The target is the catalytic subunit of molybdopterin synthase from Haemophilus ducreyi, an enzyme of molybdenum cofactor biosynthesis.

Target sequence: MQQSVIEVQQAPFDQHAIYQWLSEPHSVGATTIFVGKVREMNLGDNVSGLYLEHYPAMTKKALQEIVNQARQRWELQRIAVIHRIGQLHTGDEIVLVGVSSAHRGDAYLANEFIMDYLKTKAPFWKRETTAEGERWIESRESDEQQLEKWR

Starting design, a helical minibinder of 93 residues: DYEEIFQLAYSLMYAMPRNPKKAAKLYKKLKKLVKKVGDKKLEKILKEMEKLLKYAIKNPEGLMEKEDFLEYLFEVRDKLRKFRFSYERRARQ

The site combines an aromatic and nonpolar surface (target Tyr55, Met58, Pro123, Trp125 and Trp136) with acidic side chains (target Glu53, Glu138, Glu141 and Glu144). The binder meets it mainly with helices 1 and 4. Residues not marked as the target's belong to the binder.

All structures and changes in binding here come from computation, not experiment. Each round mutates the current lead, initially the starting design, and is judged against it.

Round 1 puts aspartate in place of both Gln7 and Ser11 on helix 1, and lysine in place of Phe85 on helix 4. Predicted affinity decreases sharply. Gln7 lies against target Arg135 and Trp136 and hydrogen-bonds to the latter's backbone, whereas Asp7 only grazes that tryptophan. Asp11 keeps the serine's hydrogen bond to it. Lys85 trades the ring's contact with target Ser139, Arg140, Glu141 and Glu144 for a salt bridge to target Glu138. Pro17 and Arg18 also let go of target Tyr55, so several losses may contribute.

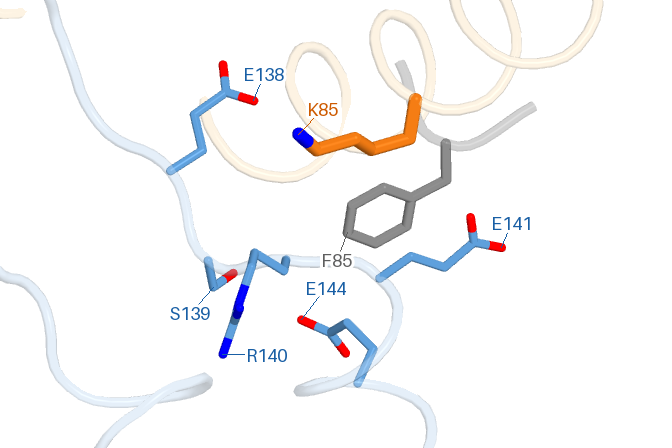
Lysine in place of Phe85 near target Glu138, Glu141 and Glu144, with the old side chain gray, the new one orange and target residues blue. These views use one predicted model apiece and draw its polar contacts as dashes; the text counts only contacts that most of the models share.

Round 2 tries tyrosine in place of Gln7 and methionine in place of Pro17, both on helix 1. The design is predicted to bind far worse. Met17 reaches target Trp125 as well as target Tyr55. Tyr7 still touches target Trp136, but loses the hydrogen bond to its backbone and the contact with target Arg135. Added bulk may be a poor exchange for a well-placed polar bond.

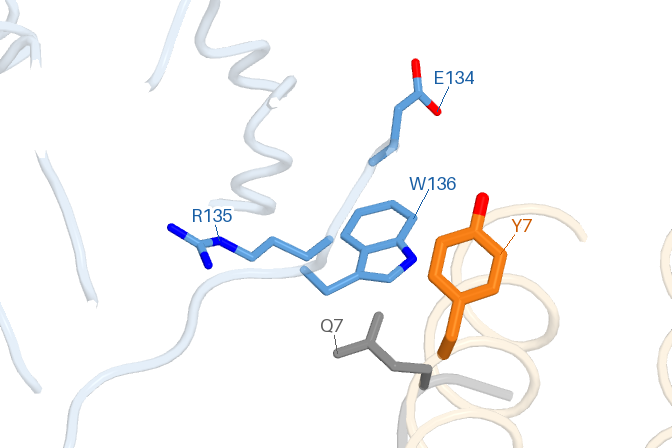
Tyrosine in place of Gln7, beside target Arg135 and Trp136.

With lysine in place of Tyr14 on helix 1 and isoleucine in place of Phe85, predicted affinity probably decreases in round 3. Lys14 keeps the tyrosine's neighbors, target Glu53, Trp125 and Trp136, and forms a salt bridge with the glutamate, though a flexible chain may cover tryptophans less well than a ring. Ile85 retains only target Glu141.

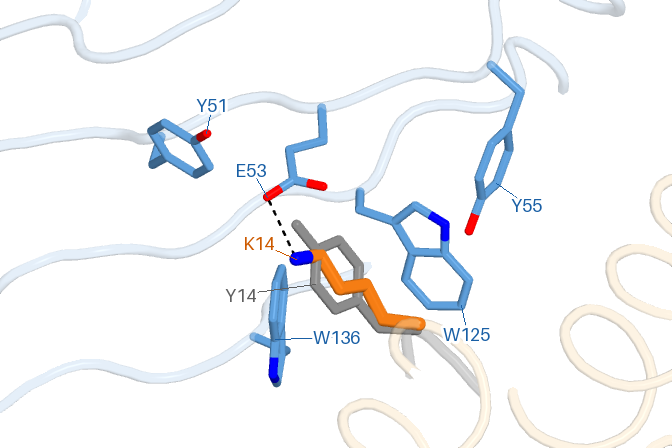
Lysine in place of Tyr14, among target Glu53, Trp125 and Trp136.

Round 4 changes helix 4, with tryptophan in place of both Glu67 and Phe74 and tyrosine in place of Arg89. The combination is predicted to be harmful. Trp67 settles against target Ala57 and Lys61, and Trp74 adds target Phe124 and Trp125 to the old ring's contacts. However, Tyr89 gives up the salt bridge to target Glu141, and Pro17 and Arg18 lose target Tyr55. These losses may outweigh the extra surface covered.

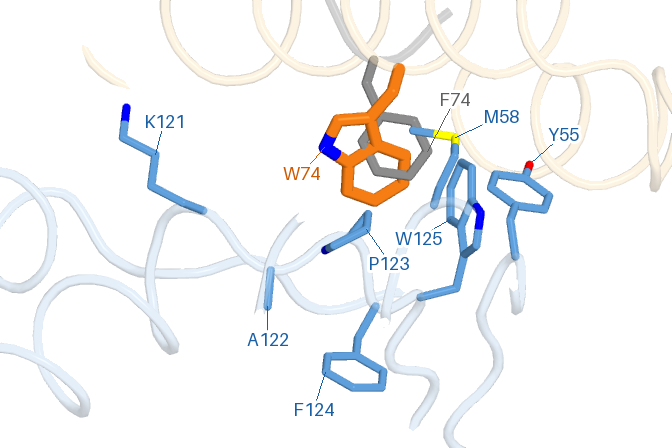
Tryptophan in place of Phe74, with target Tyr55, Met58, Pro123 and Trp125.

In round 5, methionine in place of Leu70 on helix 4 is predicted to be harmless, but brings no gain and is not kept. Both side chains rest on target Tyr55 and Met58, which suggests that either medium-sized nonpolar residue serves here.

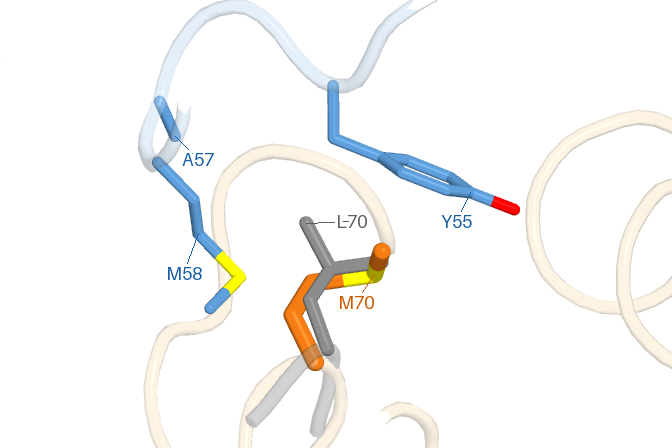
Methionine in place of Leu70, next to target Tyr55 and Met58.

Round 6 has glutamine in place of Met64, in the loop before helix 4, and methionine in place of Phe74. Predicted affinity is about the same, and the current lead stands. Gln64 maintains contact with target Tyr55. Met74 keeps target Met58 and Pro123 while exchanging target Tyr55 for target Trp125, apparently an even trade.

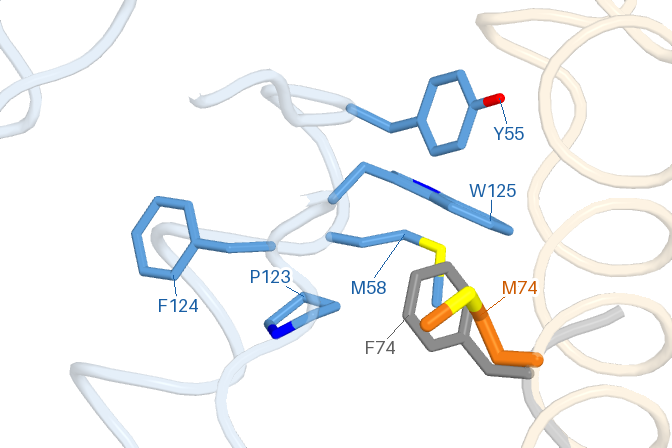
Methionine in place of Phe74, among target Tyr55, Met58, Pro123 and Trp125.

Tyrosine in place of Met64 and glutamine in place of Phe85 leave predicted affinity essentially unchanged in round 7, and neither is kept. Tyr64 touches target Tyr55 as the methionine does, while Gln85 holds only target Glu141. The ring at 85 therefore seems dispensable, hinting that its loss alone does not explain rounds 1 and 3.

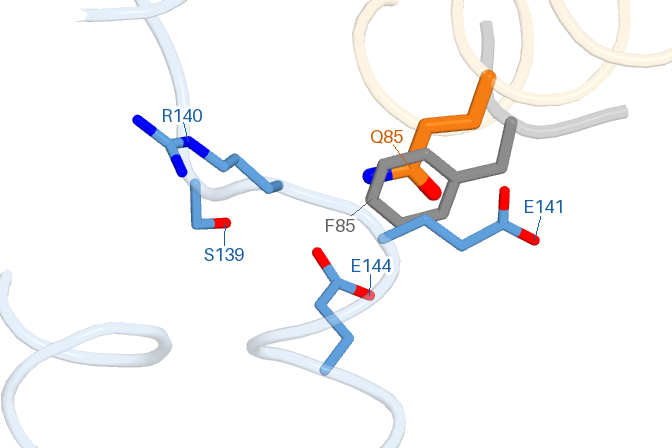
Glutamine in place of Phe85, near target Ser139, Arg140, Glu141 and Glu144.

Round 8 introduces glutamate in place of Met64 and lysine in place of Arg77 on helix 4. The design is predicted to bind about as well, so the current lead stays. Glu64 still meets target Tyr55. Lys77 loses the arginine's hydrogen bond to the backbone of target Phe124, but preserves contact with target Trp125 and the salt bridge to target Glu138. A long, positive side chain may be enough.

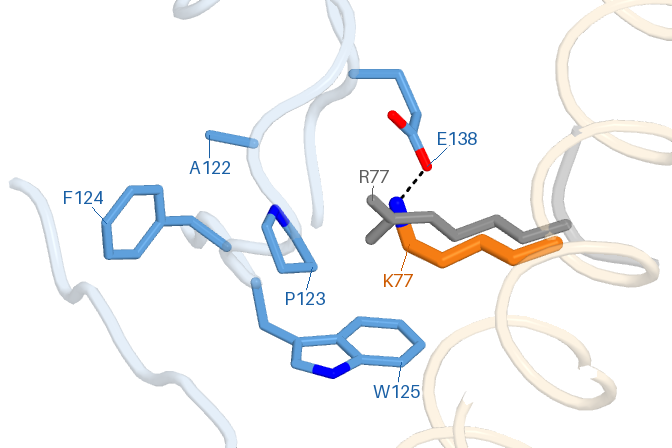
Lysine in place of Arg77, beside target Phe124, Trp125 and Glu138.

Round 9 pairs phenylalanine in place of Tyr10, on helix 1, with valine in place of Arg77. Predicted affinity decreases greatly. Phe10 retains the tyrosine's contacts with target Trp125, Trp136 and Glu138. Short, uncharged Val77 touches target Trp125 but makes neither the backbone hydrogen bond nor the salt bridge. It is the likelier cause, although Pro17 and Arg18 also lose target Tyr55.

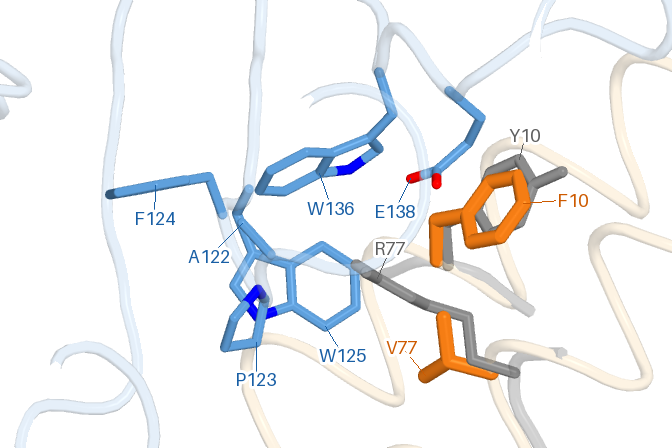
Phenylalanine in place of Tyr10 and valine in place of Arg77, with target Phe124, Trp125, Trp136 and Glu138.

Round 10 puts serine in place of both Asp1 and Pro17, and glutamate in place of Lys41. The design is predicted to bind better and becomes the current lead. Position 1, at the chain's start, and position 41, on helix 3, have no lasting contact with the target before or after. Ser17 stays against target Tyr55 and adds a hydrogen bond that proline's side chain cannot make. That is a plausible source of the gain, though the distant mutations may contribute.

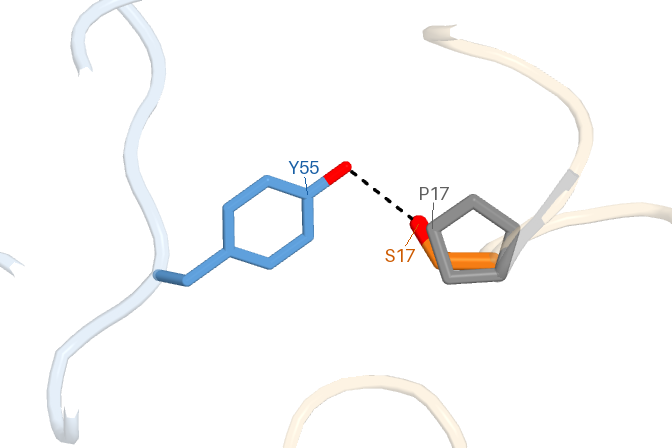
Serine in place of Pro17, beside target Tyr55.

In round 11, with lysine in place of Met64 and methionine in place of Phe74, predicted affinity increases, and both are carried forward. Lys64 remains on target Tyr55. Met74 leaves that ring but keeps target Met58, Pro123 and Trp125, all of which Phe74 touches in this background. The contacts do not explain the gain, and Met74 was also part of the neutral round 6.

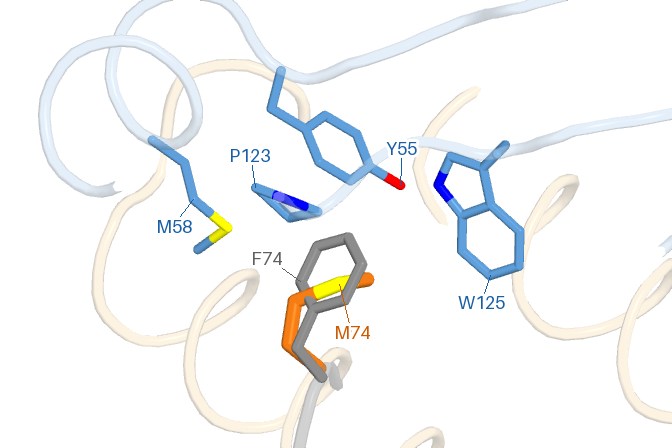
Methionine in place of Phe74, with target Tyr55, Met58, Pro123 and Trp125.

Lysine in place of Arg81 on helix 4, the sole mutation of round 12, is predicted to be slightly helpful and is kept. The arginine forms salt bridges with target Glu138 and Glu144. Lysine still lies against the first and pairs with the second, and it gains a hydrogen bond to target Ser139. Its compact charged tip may fit this polar patch a little better.

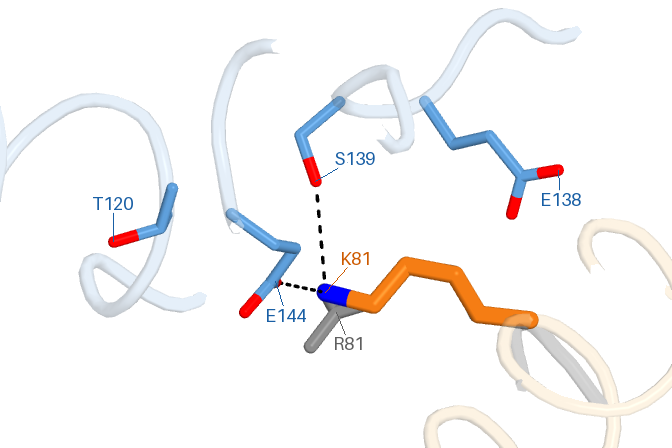
Lysine in place of Arg81, among target Glu138, Ser139 and Glu144.

Round 13 tests phenylalanine in place of Tyr14 and arginine in place of Phe85. Predicted affinity holds steady, and neither is adopted. Phe14 preserves the tyrosine's contacts and adds target Tyr51. Arg85 hydrogen-bonds to target Ser139 and the backbone of target Arg140, and forms a salt bridge with target Glu144. Such new polar bonds may only repay the cost of shedding water.

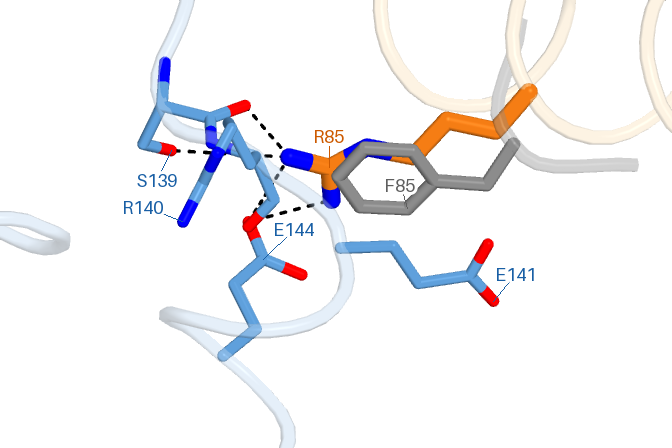
Arginine in place of Phe85, near target Ser139, Arg140 and Glu144.

Round 14 combines leucine in place of Tyr10, phenylalanine in place of Arg77 and histidine in place of Lys81. The design is predicted to bind far worse. It cannot be placed reliably on the target, so its new contacts are unknown. The replaced residues make polar bonds to target Phe124, Glu138, Ser139 and Glu144, and removing positive charge opposite this acidic region is a plausible cause.

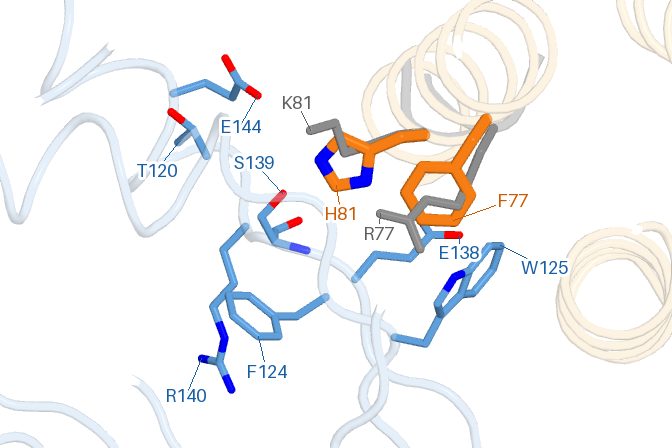
Histidine in place of Lys81 and phenylalanine in place of Arg77, with target Trp125, Glu138 and Glu144.

Round 15 brings phenylalanine in place of Arg18 on helix 1 and lysine in place of Tyr72 on helix 4. Predicted affinity increases slightly, and both join the current lead. Arg18's salt bridge to target Glu53 and hydrogen bond to target Tyr55 give way to a ring lying against both residues. Tyr14 also gains packing against target Tyr51. Neither residue at 72 engages the target steadily, so the ring is the likelier contributor, though it is not tested alone.

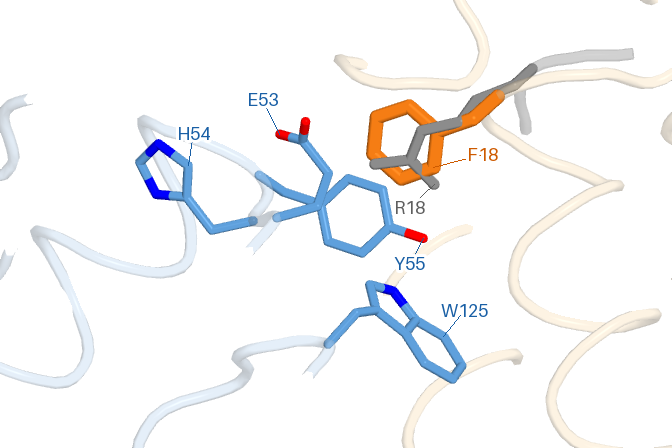
Phenylalanine in place of Arg18, beside target Glu53 and Tyr55.

In round 16, tryptophan in place of Gln7 and leucine in place of Ser11 are together predicted to be harmful. Trp7 spreads over target Arg127, Glu134, Arg135 and Trp136, and its own backbone bonds to that tryptophan, but the glutamine's bond to the target backbone is gone. Leu11 replaces a hydrogen bond to target Trp136 with nonpolar contact, and Tyr14 loses target Tyr51. Broader contact seems not to make up for the lost hydrogen bonds.

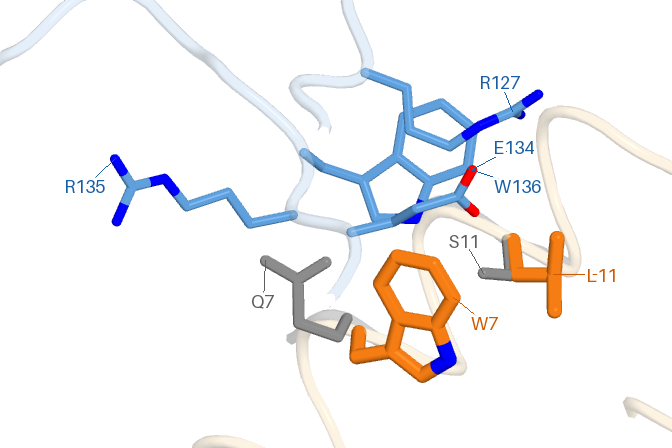
Tryptophan in place of Gln7 and leucine in place of Ser11, near target Arg127, Arg135 and Trp136.

Round 17 puts leucine in place of both Ser17 and Phe18, and predicted affinity decreases steeply. Leu17 touches target Tyr55 without the serine's hydrogen bond, while Leu18 makes no stable contact with the target. Tyr14 again loses target Tyr51. Shape and hydrogen bonding appear to matter more here than nonpolar character alone.

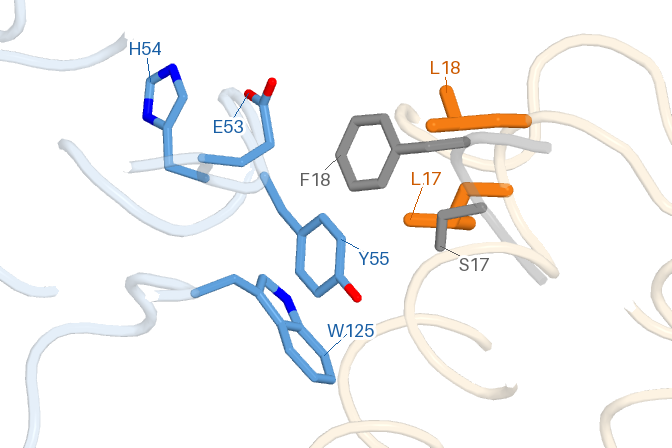
Leucine in place of both Ser17 and Phe18, with target Glu53 and Tyr55.

With aspartate in place of both Gln7 and Tyr10, the design of round 18 is predicted to bind about as well as the current lead, which stays. Asp10 keeps contact with target Trp125 and Trp136, despite sitting near the like charge of target Glu138. Asp7 gains a salt bridge to target Arg127 and, unlike in round 1, preserves the hydrogen bond to the backbone of target Trp136. This suggests that the bond matters more than which residue supplies it.

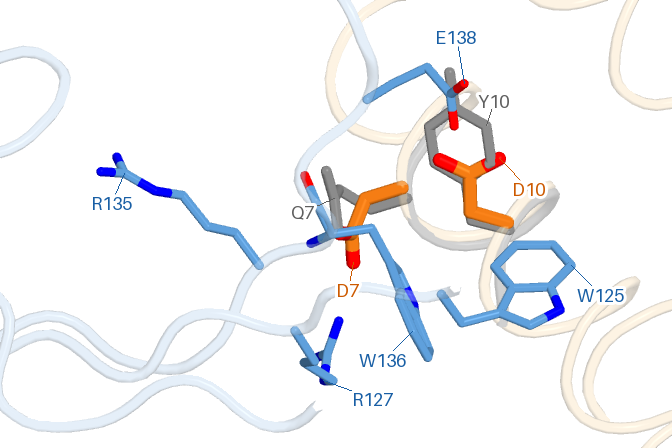
Aspartate in place of both Gln7 and Tyr10, among target Arg127, Trp125, Trp136 and Glu138.

Round 19 uses alanine in place of Leu8 on helix 1 and glutamine in place of Lys64. The pair is predicted to be harmless, without benefit, and is not kept. Neither residue at 8 has a steady partner on the target, and both residues at 64 merely brush target Tyr55. The lysine's charge thus appears unnecessary in this background.

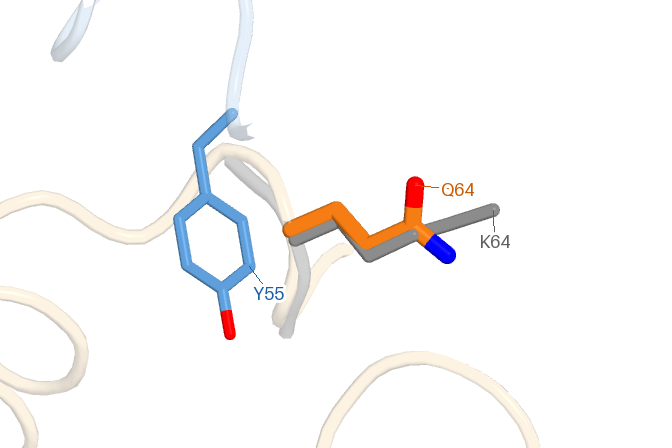
Glutamine in place of Lys64, near target Tyr55.

The best design overall is the one from round 15, predicted to bind far better than the start. It carries serine in place of Asp1 and Pro17, phenylalanine in place of Arg18, glutamate in place of Lys41, methionine in place of Phe74, and lysine in place of Met64, Tyr72 and Arg81.

Final sequence: SYEEIFQLAYSLMYAMSFNPKKAAKLYKKLKKLVKKVGDKELEKILKEMEKLLKYAIKNPEGLKEKEDFLEKLMEVRDKLKKFRFSYERRARQ

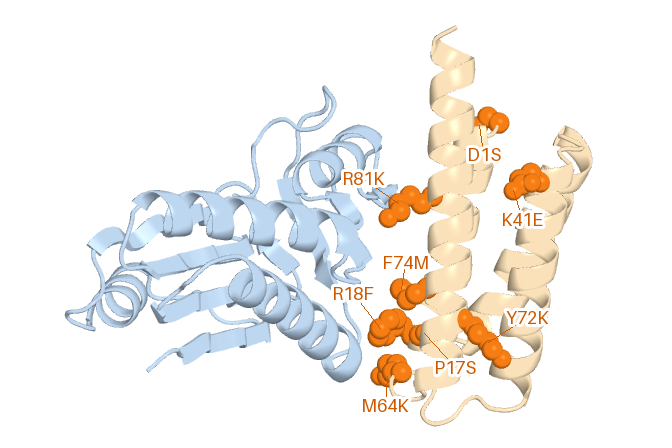
The final complex, with the target pale blue, the binder pale orange and side chains that differ from the start as orange spheres.

On helix 1, the predictions favor modestly sized hydrogen-bonding residues alongside aromatic rings. Position 7 does best when it bonds to the backbone of target Trp136, with Ser11 bonding to the same residue. Tyr10, Met13 and a ring at 14 cover the target's tryptophans, though position 10 can tolerate aspartate. Serine at 17 and phenylalanine at 18 suit target Tyr55. Most mutations came in groups, so these preferences are inferences.

On helix 4, the predictions favor medium-sized nonpolar side chains at 70 and 74 against target Met58 and its aromatic neighbors. Long, positive side chains at 77, 81, 89 and 92 then face target Glu138, Glu141 and Glu144. Position 85 accepts phenylalanine, glutamine or arginine, and loop position 64 is permissive. The changes to avoid, as modelled, are bulky rings at 7, large nonpolar residues at 11 and 17, and uncharged replacements for the positive residues facing the target's acidic patch, especially at 77.